# Side-chain replacements in a nanobody against RuvA

The target was the Holliday junction branch migration complex subunit RuvA from Rhodospirillum centenum.

Target sequence: MIAKLTGLLDSTGLDWAIVDVGGVGYLVSASARTLRRLAAPGEAVSLLTEMWVSEDNIQLFGFADTEERDWFRLLTTVQGVGARVALNLLSALSPAELTNSIAAQDRTALCQADGVGPKLAARILNELKEKVASFGAPAPAAATAGKGGAAPAGPAGAVADAVSALVNLGYRRVEAFTAVNAVAQRLGPEAGVSDLIRAGLKELSP

Starting nanobody, numbered sequentially along the chain: QVQLVESGGGLVQVGGSLRLSCVVSGSIFFGASVGWYRQAPGKRREMVADITILGETNYAGSVKGRFTISRDNAKKTSYLQMNNVKPEDTGVYYCRLRNDSEYWGQGTQVTVSS

A model of the two together, with the target as the first chain:
């Protein structure tokens, strides 16, 4: 299993790079974000890798850091998301943007990636929401991961409603979600939908 | 603004146990990796443990089998359980959060005494 390549950058293309390691050129597929971070040909490069093997093919995928590799692994667990779609998602959205999109359930953000239509975007958001919630294991003492929560009610429902209202006013869902959650933390669990909308608009306006 | 606040440090006897906590505010925690680092006086800050967004853990050889890192995404908190502590574990322990950017806490002092 090839997990890391350290060597000299030989060449790059739109979605690939060749890393020269002791005279052996390794072709890796990578996100546009990762490729833009690479130095000039002939200079040192280090990439984390994932290797996929089939009857007909051996593919290496390259990543700038563990966070990007872990997002690739997470994304490819979703039905309908292969390596190419996962790299397209990582090209269009940073790890923070992916995190925010899942938290906000922002289909439009995911649709920026080539190969991701509304149906696949919805599947990605739904499946990853549950997986991310299970990583929120209780303290351990704690270790046992629960499944993600059911559909929210009460304060979480007020947040969802306020986010939807801001989206209807023309804000991107991620921006609306971020603003409403910041406001909800400040106003406390007693804040109503109207209060969240008003203060959220103030948060979004300079 | 992202803030990381470590707590739980203090004096502990050799062979004892201590649990450090790192509470994160102002960011979405679950999409970031968390690390614990330590620095003894006059030495470089060194990695002790980290935990990925997938919950995979990695440890420095000097603490493996004695320390356990964990995370609670609901509380936006990482824990470092320190068991069977040794004098060389003395130092300031820092929490690190990383996604697109890297964030550090101010640190908490751990002192191991005989």
């Amino acid at each position: 299993m090839i997990a890391k390549l350290t060597g000299l950058l030989d060449s790059t293309g739109l979605d690939w790079a060749i890393v020269d390691v002791g005279g052996v050129g390794y072709l890796v597929s990578a996100s546009a974000r990762t490729l833009r971070r690479l130095a000039a040909p002939g200079e040192a490069v280090s990439l984390l890798t994932e290797m996929w093997v089939s009857e007909d093919n051996i593919q290496l995928f390259g990543f700038a850091d563990t966070e990007e590799r872990d997002w690739f692994r997470l994304l490819t667990t979703v039905q309908g998301v292969g390596a190419r779609v996962a790299l397209n998602l990582l090209s269009a959205l940073s790890p923070a943007e992916l995190t925010n999109s899942i938290a906000a359930q922002d289909r439009t953000a995911l649709c920026q990636a080539d190969g991701v239509g509304p149906k696949l975007a919805a599947r990605i958001l739904n499946e990853l929401k549950e997986k991310v919630a299970s990583f929120g294991a209780p303290a351990p003492a704690a270790a046992t991961a629960g499944k993600g929560g059911a559909a929210p009610a009460g304060p979480a429902g007020a947040v969802a409603d306020a986010v939807s209202a801001l989206v209807n006013l023309g804000y991107r869902r991620v921006e609306a979600f971020t603003a409403v959650n910041a406001v909800a933390q400040r106003l406390g669990p007693e804040a109503g939908v109207s209060d969240l909308i008003r203060a959220g608009l103030k948060e979004l306006s300079p | 603004q992202v803030q990381l606040v470590e707590s739980g440090g203090g004096l502990v006897q050799v062979g004892g146990s201590l649990r450090l906590s790192c509470v994160v505010s102002g960011s979405i925690f679950f999409g970031a990796s968390v690390g614990w680092y330590r620095q003894a006086p006059g030495k470089r800050r060194e990695m002790v443990a980290d935990i990925t967004i997938l919950g995979e853990t990695n440890y420095a050889g000097s603490v493996k089998g004695r320390f356990t890192i964990s995370r609670d995404n609901a509380k936006k908190t990482s824990y470092l359980q320190m068991n069977n502590v040794k004098p060389e574990d003395t130092g300031v322990y820092y929490c690190r959060l990383r996604n697109d950017s890297e964030y550090w806490g101010q640190g908490t002092q751990v002192t191991v005494s005989s």

All structures and binding outcomes here were computed, not measured, and should be read as predictions.

## Round 1: I28L

The I28L variant, altered in CDR1, was predicted to bind more strongly than the starting design. Isoleucine had rested against target T99, N100 and F177, whereas leucine kept only T99, and binder R98 lost its salt bridge to target D65. These losses did not explain the gain. The variant became the reference, the best design so far and the basis for the next replacement.

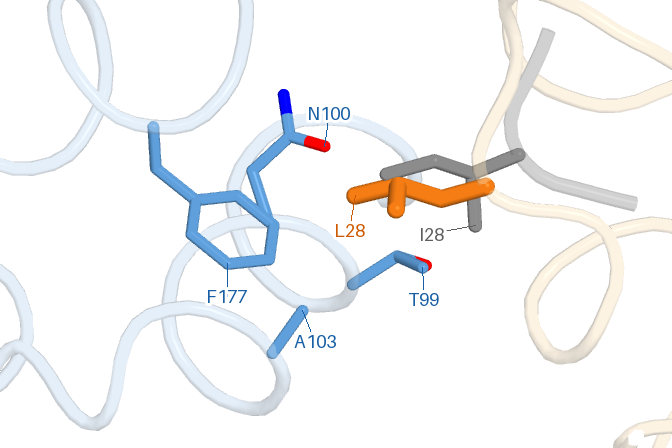
I28L, with the old side chain in gray, the new one in orange, and target T99, N100, A103 and F177 in blue. These views use one predicted model apiece and draw its polar contacts as dashes; some don't hold up in repeat predictions, and the text doesn't count them.

## Round 2: L54F

L54F, in CDR2, appeared highly detrimental to predicted binding and was discarded. Leucine had nestled against target D70, R73, L74 and F135, but the variant could not be placed with confidence. Phenylalanine is also hydrophobic, so the fault may have lain in its broad, rigid ring.

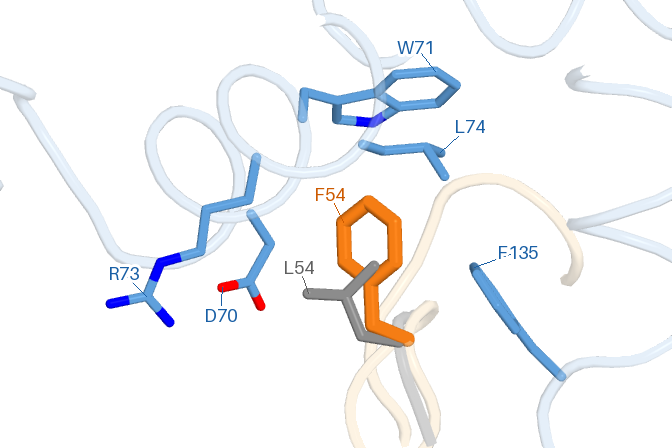
L54F overlaid on the reference pose, with target D70, W71, R73, L74 and F135.

## Round 3: L54M

The prediction marked L54M as probably a much worse binder, and leucine stayed. No reliable pose emerged to replace its packing around target L74 and F135. Methionine is close to leucine in size but unbranched and more flexible, which suggested that shape mattered here.

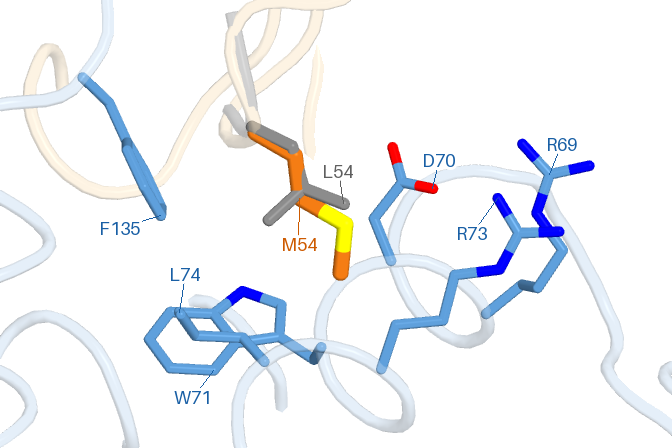
L54M overlaid on the reference pose, near target D70, R73, L74 and F135.

## Round 4: G55L

The G55L variant was about level with the reference in predicted binding. This CDR2 glycine had made no steady contact. Leucine reached target F135, and binder G31 gained a backbone hydrogen bond to target W71. The added contacts brought no clear benefit, so glycine was retained.

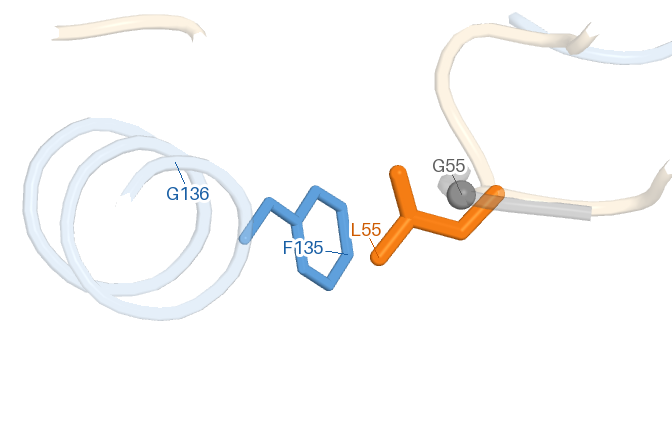
G55L beside target F135 and G136.

## Round 5: D100Y

D100Y, in CDR3, appeared very harmful to computed binding and was dropped. Aspartate had formed hydrogen bonds with target S94 and the backbone of A96, while tyrosine left the pose uncertain. A short carboxylate suits the exposed backbone NH groups at the start of a helix, a role that a bulky phenol probably could not fill.

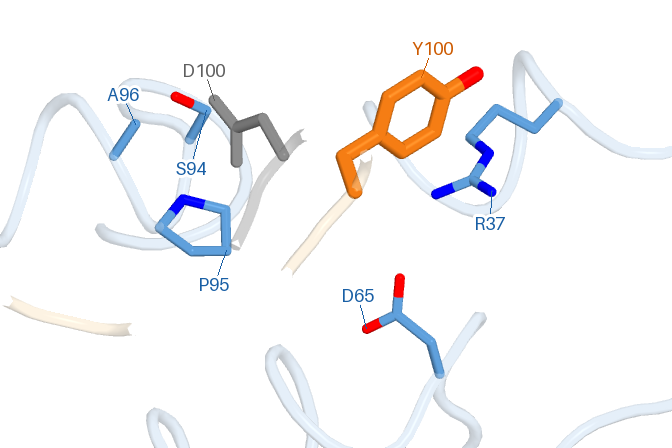
D100Y overlaid on the reference pose, with target R37, D65, S94, P95 and A96.

## Round 6: R98A

R98A, also in CDR3, was expected to give a far worse binder and was not kept. Arginine had formed a salt bridge with target E67, and the variant had no dependable placement. Alanine offers neither the charge nor the reach for that pairing, which likely accounted for the loss.

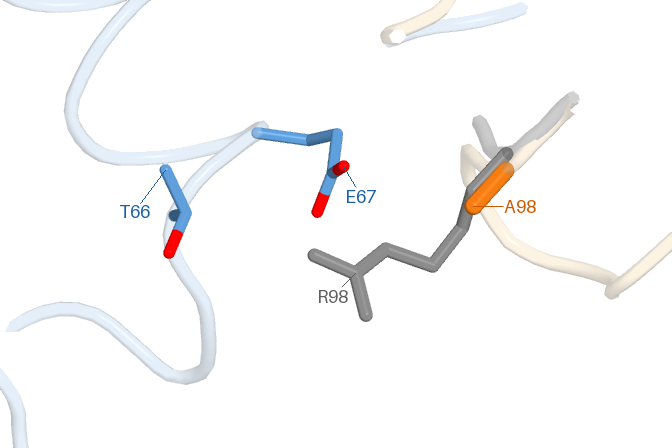
R98A overlaid on the reference pose, with target T66 and E67.

## Round 7: R98D

The R98D variant was modelled as a much weaker binder than the reference and was set aside. No convincing complex emerged. Reversing the charge removed the partner of target E67 and would presumably have brought like charges together.

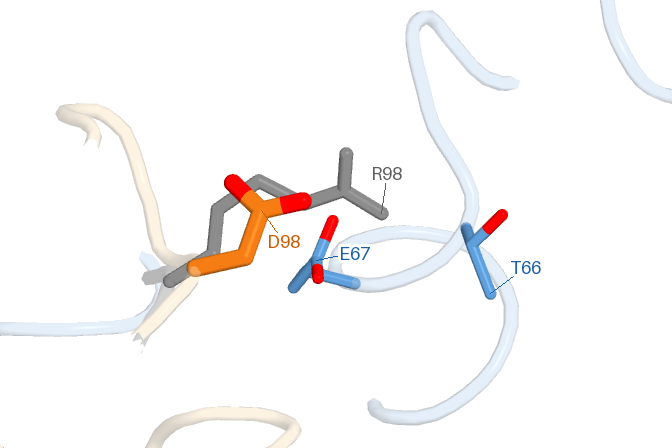
R98D overlaid on the reference pose, beside target T66 and E67.

## Round 8: S33F

S33F, in CDR1, appeared severely damaging to predicted binding, so serine remained. Its hydroxyl had made a hydrogen bond to target E67, whereas the variant's position was uncertain. Phenylalanine cannot donate that bond and may also have crowded this acidic patch.

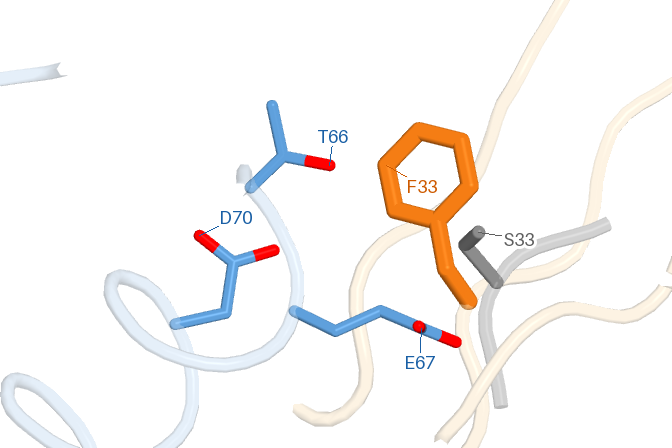
S33F with target T66, E67 and D70.

## Round 9: R98H

The computed verdict on R98H was a probably worse binder, though the decline was smaller than with alanine or aspartate. The salt bridge to target E67 gave way to an unresolved pose. Histidine is shorter than arginine and mostly uncharged at neutral pH, so it was plausibly a poor partner for glutamate. The reference stood.

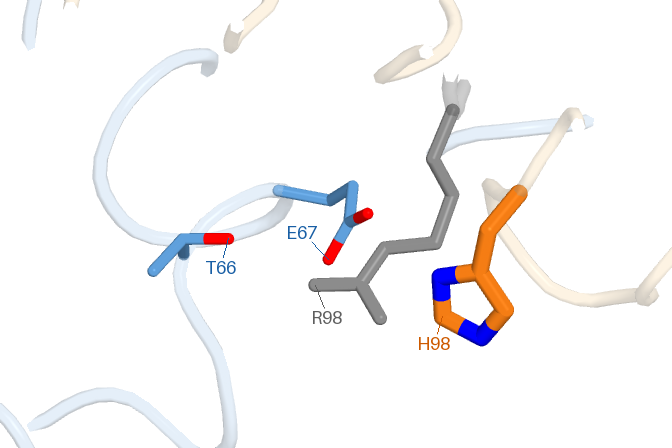
R98H with target T66 and E67.

## Round 10: L54S

The L54S variant was predicted to bind far more weakly than the reference and was rejected. It yielded no trustworthy pose. Small, polar serine probably could not replace leucine's nonpolar surface against target L74, F135 and the carbon portions of D70 and R73.

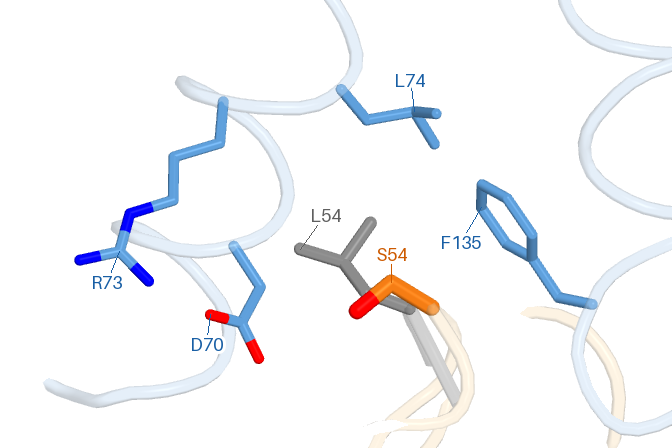
L54S overlaid on the reference pose, with target D70, R73, L74 and F135.

## Round 11: D100T

D100T appeared strongly unfavorable to modelled binding, and aspartate was kept. The variant's pose was too uncertain to show any substitute for the bonds to target S94 and A96. Threonine is compact and can form hydrogen bonds, so its failure pointed to a need for the carboxylate's charge or geometry.

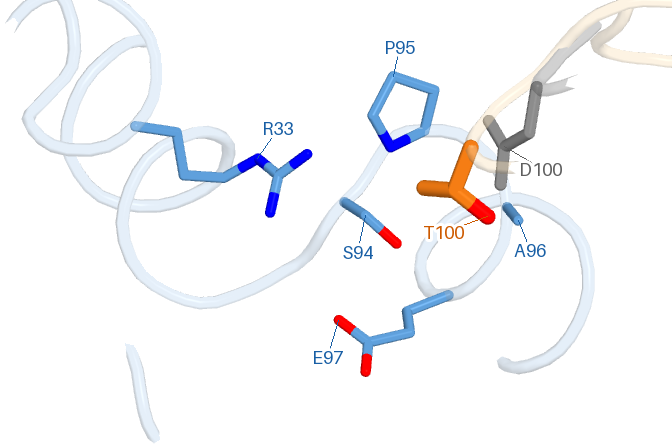
D100T with target R33, S94, P95, A96 and E97.

## Round 12: L54Y

L54Y came out of the prediction as probably a far poorer binder and was not adopted. The nanobody again lacked a credible placement. Like phenylalanine, tyrosine may have been too bulky for the space that leucine occupied between target D70, R73, L74 and F135.

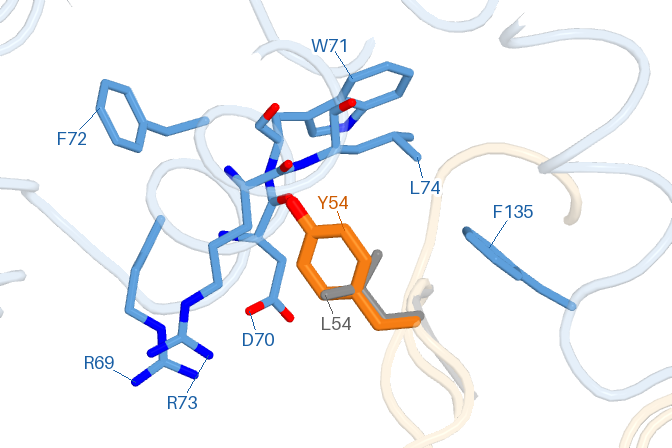
L54Y overlaid on the reference pose, with target R69 through L74 and F135.

## Round 13: R98K

The R98K variant was predicted to be a stronger binder than the reference. Arginine had paired with target E67 alone, while lysine formed salt bridges with both D65 and E67 and also lay against E67. Elsewhere, binder G31 gained a backbone hydrogen bond to target W71, and binder D100 met target P95.

Unlike alanine, aspartate and histidine, lysine preserved a full positive charge on a long chain, and its compact tip may have fitted the acidic patch better than arginine's flat guanidinium group. R98K joined I28L in the reference.

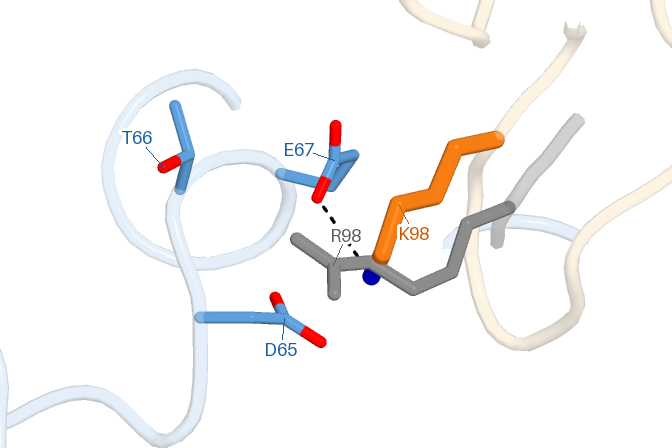
R98K with target D65, T66 and E67.

## Round 14: L28G

L28G appeared to cost much of the predicted binding and was discarded. In the current reference, this CDR1 leucine leaned on target A96 and T99, but glycine gave no well-defined complex. Removing the side chain probably sacrificed that packing and may have loosened the loop.

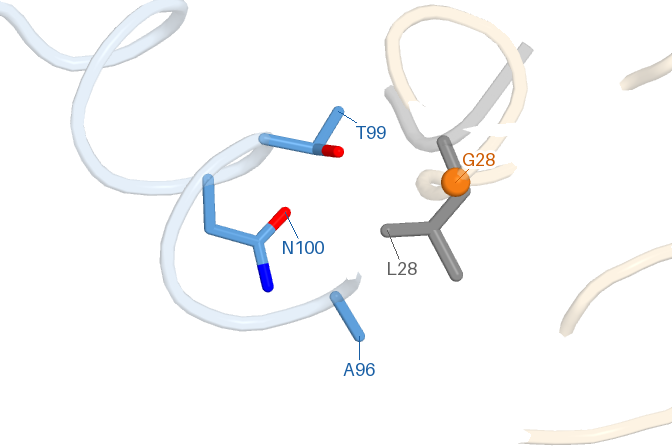
L28G overlaid on the reference pose, with target A96, T99 and N100.

## Round 15: L28Q

L28Q was computed to be, in all likelihood, a much worse binder, so leucine stayed. The variant could not be positioned reliably. Glutamine has comparable bulk, but its polar amide presumably suited the methyl groups of target A96 and T99 less well than a branched hydrocarbon did.

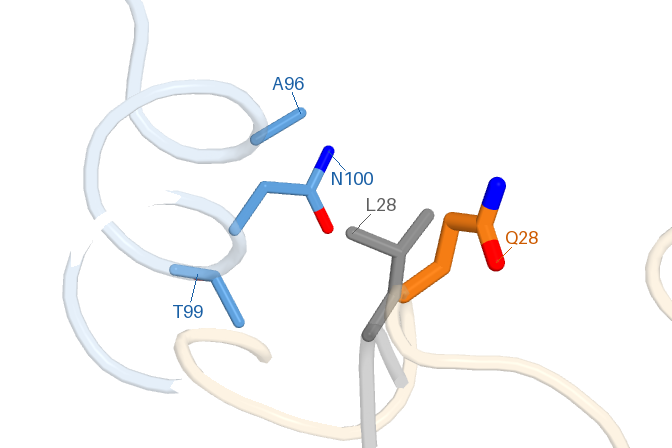
L28Q overlaid on the reference pose, beside target A96, T99 and N100.

## Round 16: L54V

The L54V variant was expected to bind much more weakly than the reference and was dropped. Its pose was unresolved. Valine is shorter than leucine and branches nearer the backbone, so it may have fallen short of target L74 and F135. With the aromatic, methionine and serine results, this implied a site selective for leucine's length and shape.

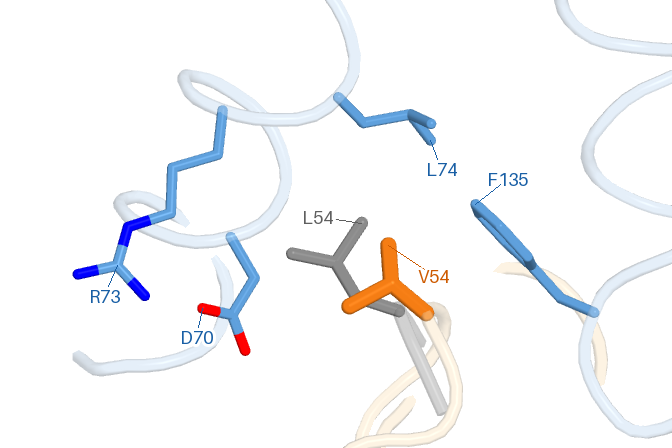
L54V overlaid on the reference pose, with target D70, R73, L74 and F135.

## Round 17: N99I

N99I, in CDR3, appeared highly beneficial to predicted binding and was carried forward. Asparagine had only grazed target E67, P95 and A96, whereas isoleucine settled against P95 and A96. The pose shifted, and binder D100 gave up its contact with target P95.

Proline and alanine present a nonpolar helix surface, which isoleucine probably covered more favorably than a polar amide could. Because the nanobody also moved, the gain may not have come from this local packing alone.

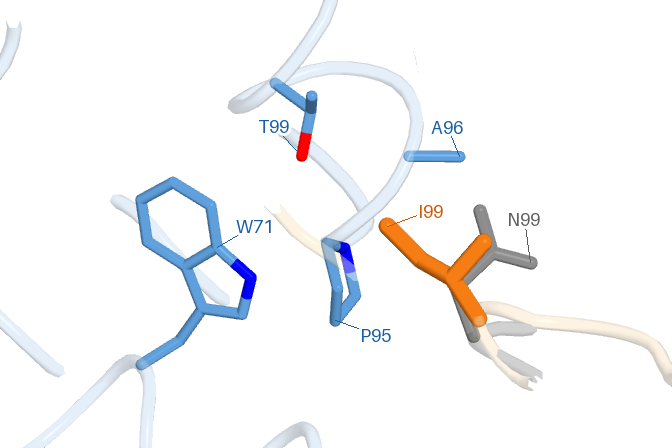
N99I with the earlier binder overlaid on the new pose, near target W71, P95, A96 and T99.

## The design carrying I28L, R98K and N99I

The best design combined these three replacements. It had a confidently modelled interface and was predicted to bind far better than the starting nanobody.

Final sequence: QVQLVESGGGLVQVGGSLRLSCVVSGSLFFGASVGWYRQAPGKRREMVADITILGETNYAGSVKGRFTISRDNAKKTSYLQMNNVKPEDTGVYYCRLKIDSEYWGQGTQVTVSS

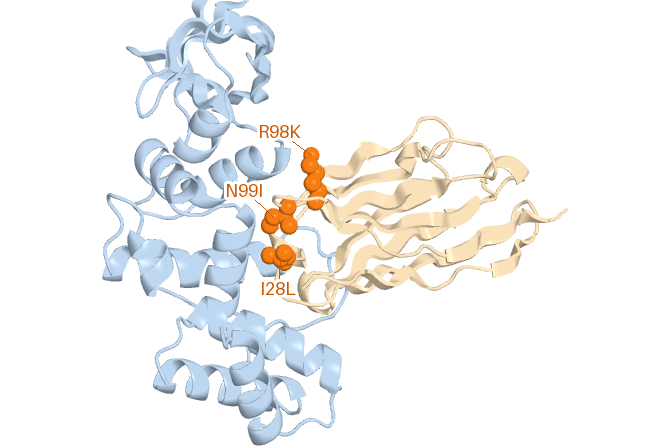
The whole final complex, with the target in pale blue, the binder in pale orange and the side chains changed from the start as orange spheres.

## What the predictions favored against RuvA

The predictions favored branched aliphatic side chains at three binder positions: leucine at 28 against target A96 and T99, isoleucine at 99 against target P95 and A96, and leucine at 54 against target D70, R73 and F135. Around target E67, they favored a small hydrogen-bond donor at binder position 33 and a long, positively charged side chain at 98, with lysine ahead of arginine. Aspartate was preferred at binder position 100, where it bonded to target S94 and the A96 backbone.

Other contacts went untested by replacement. These included binder F30 against target T99, I102 and V132, and binder I53 against target D70 and W71.

The changes to avoid, as predicted, were glycine or a polar amide at binder position 28, a bulky ring at 33, loss of the positive charge at 98 and loss of the carboxylate at 100. At position 54, even conservative hydrophobic replacements fared badly, and adding a leucine next door at 55 offered no clear advantage.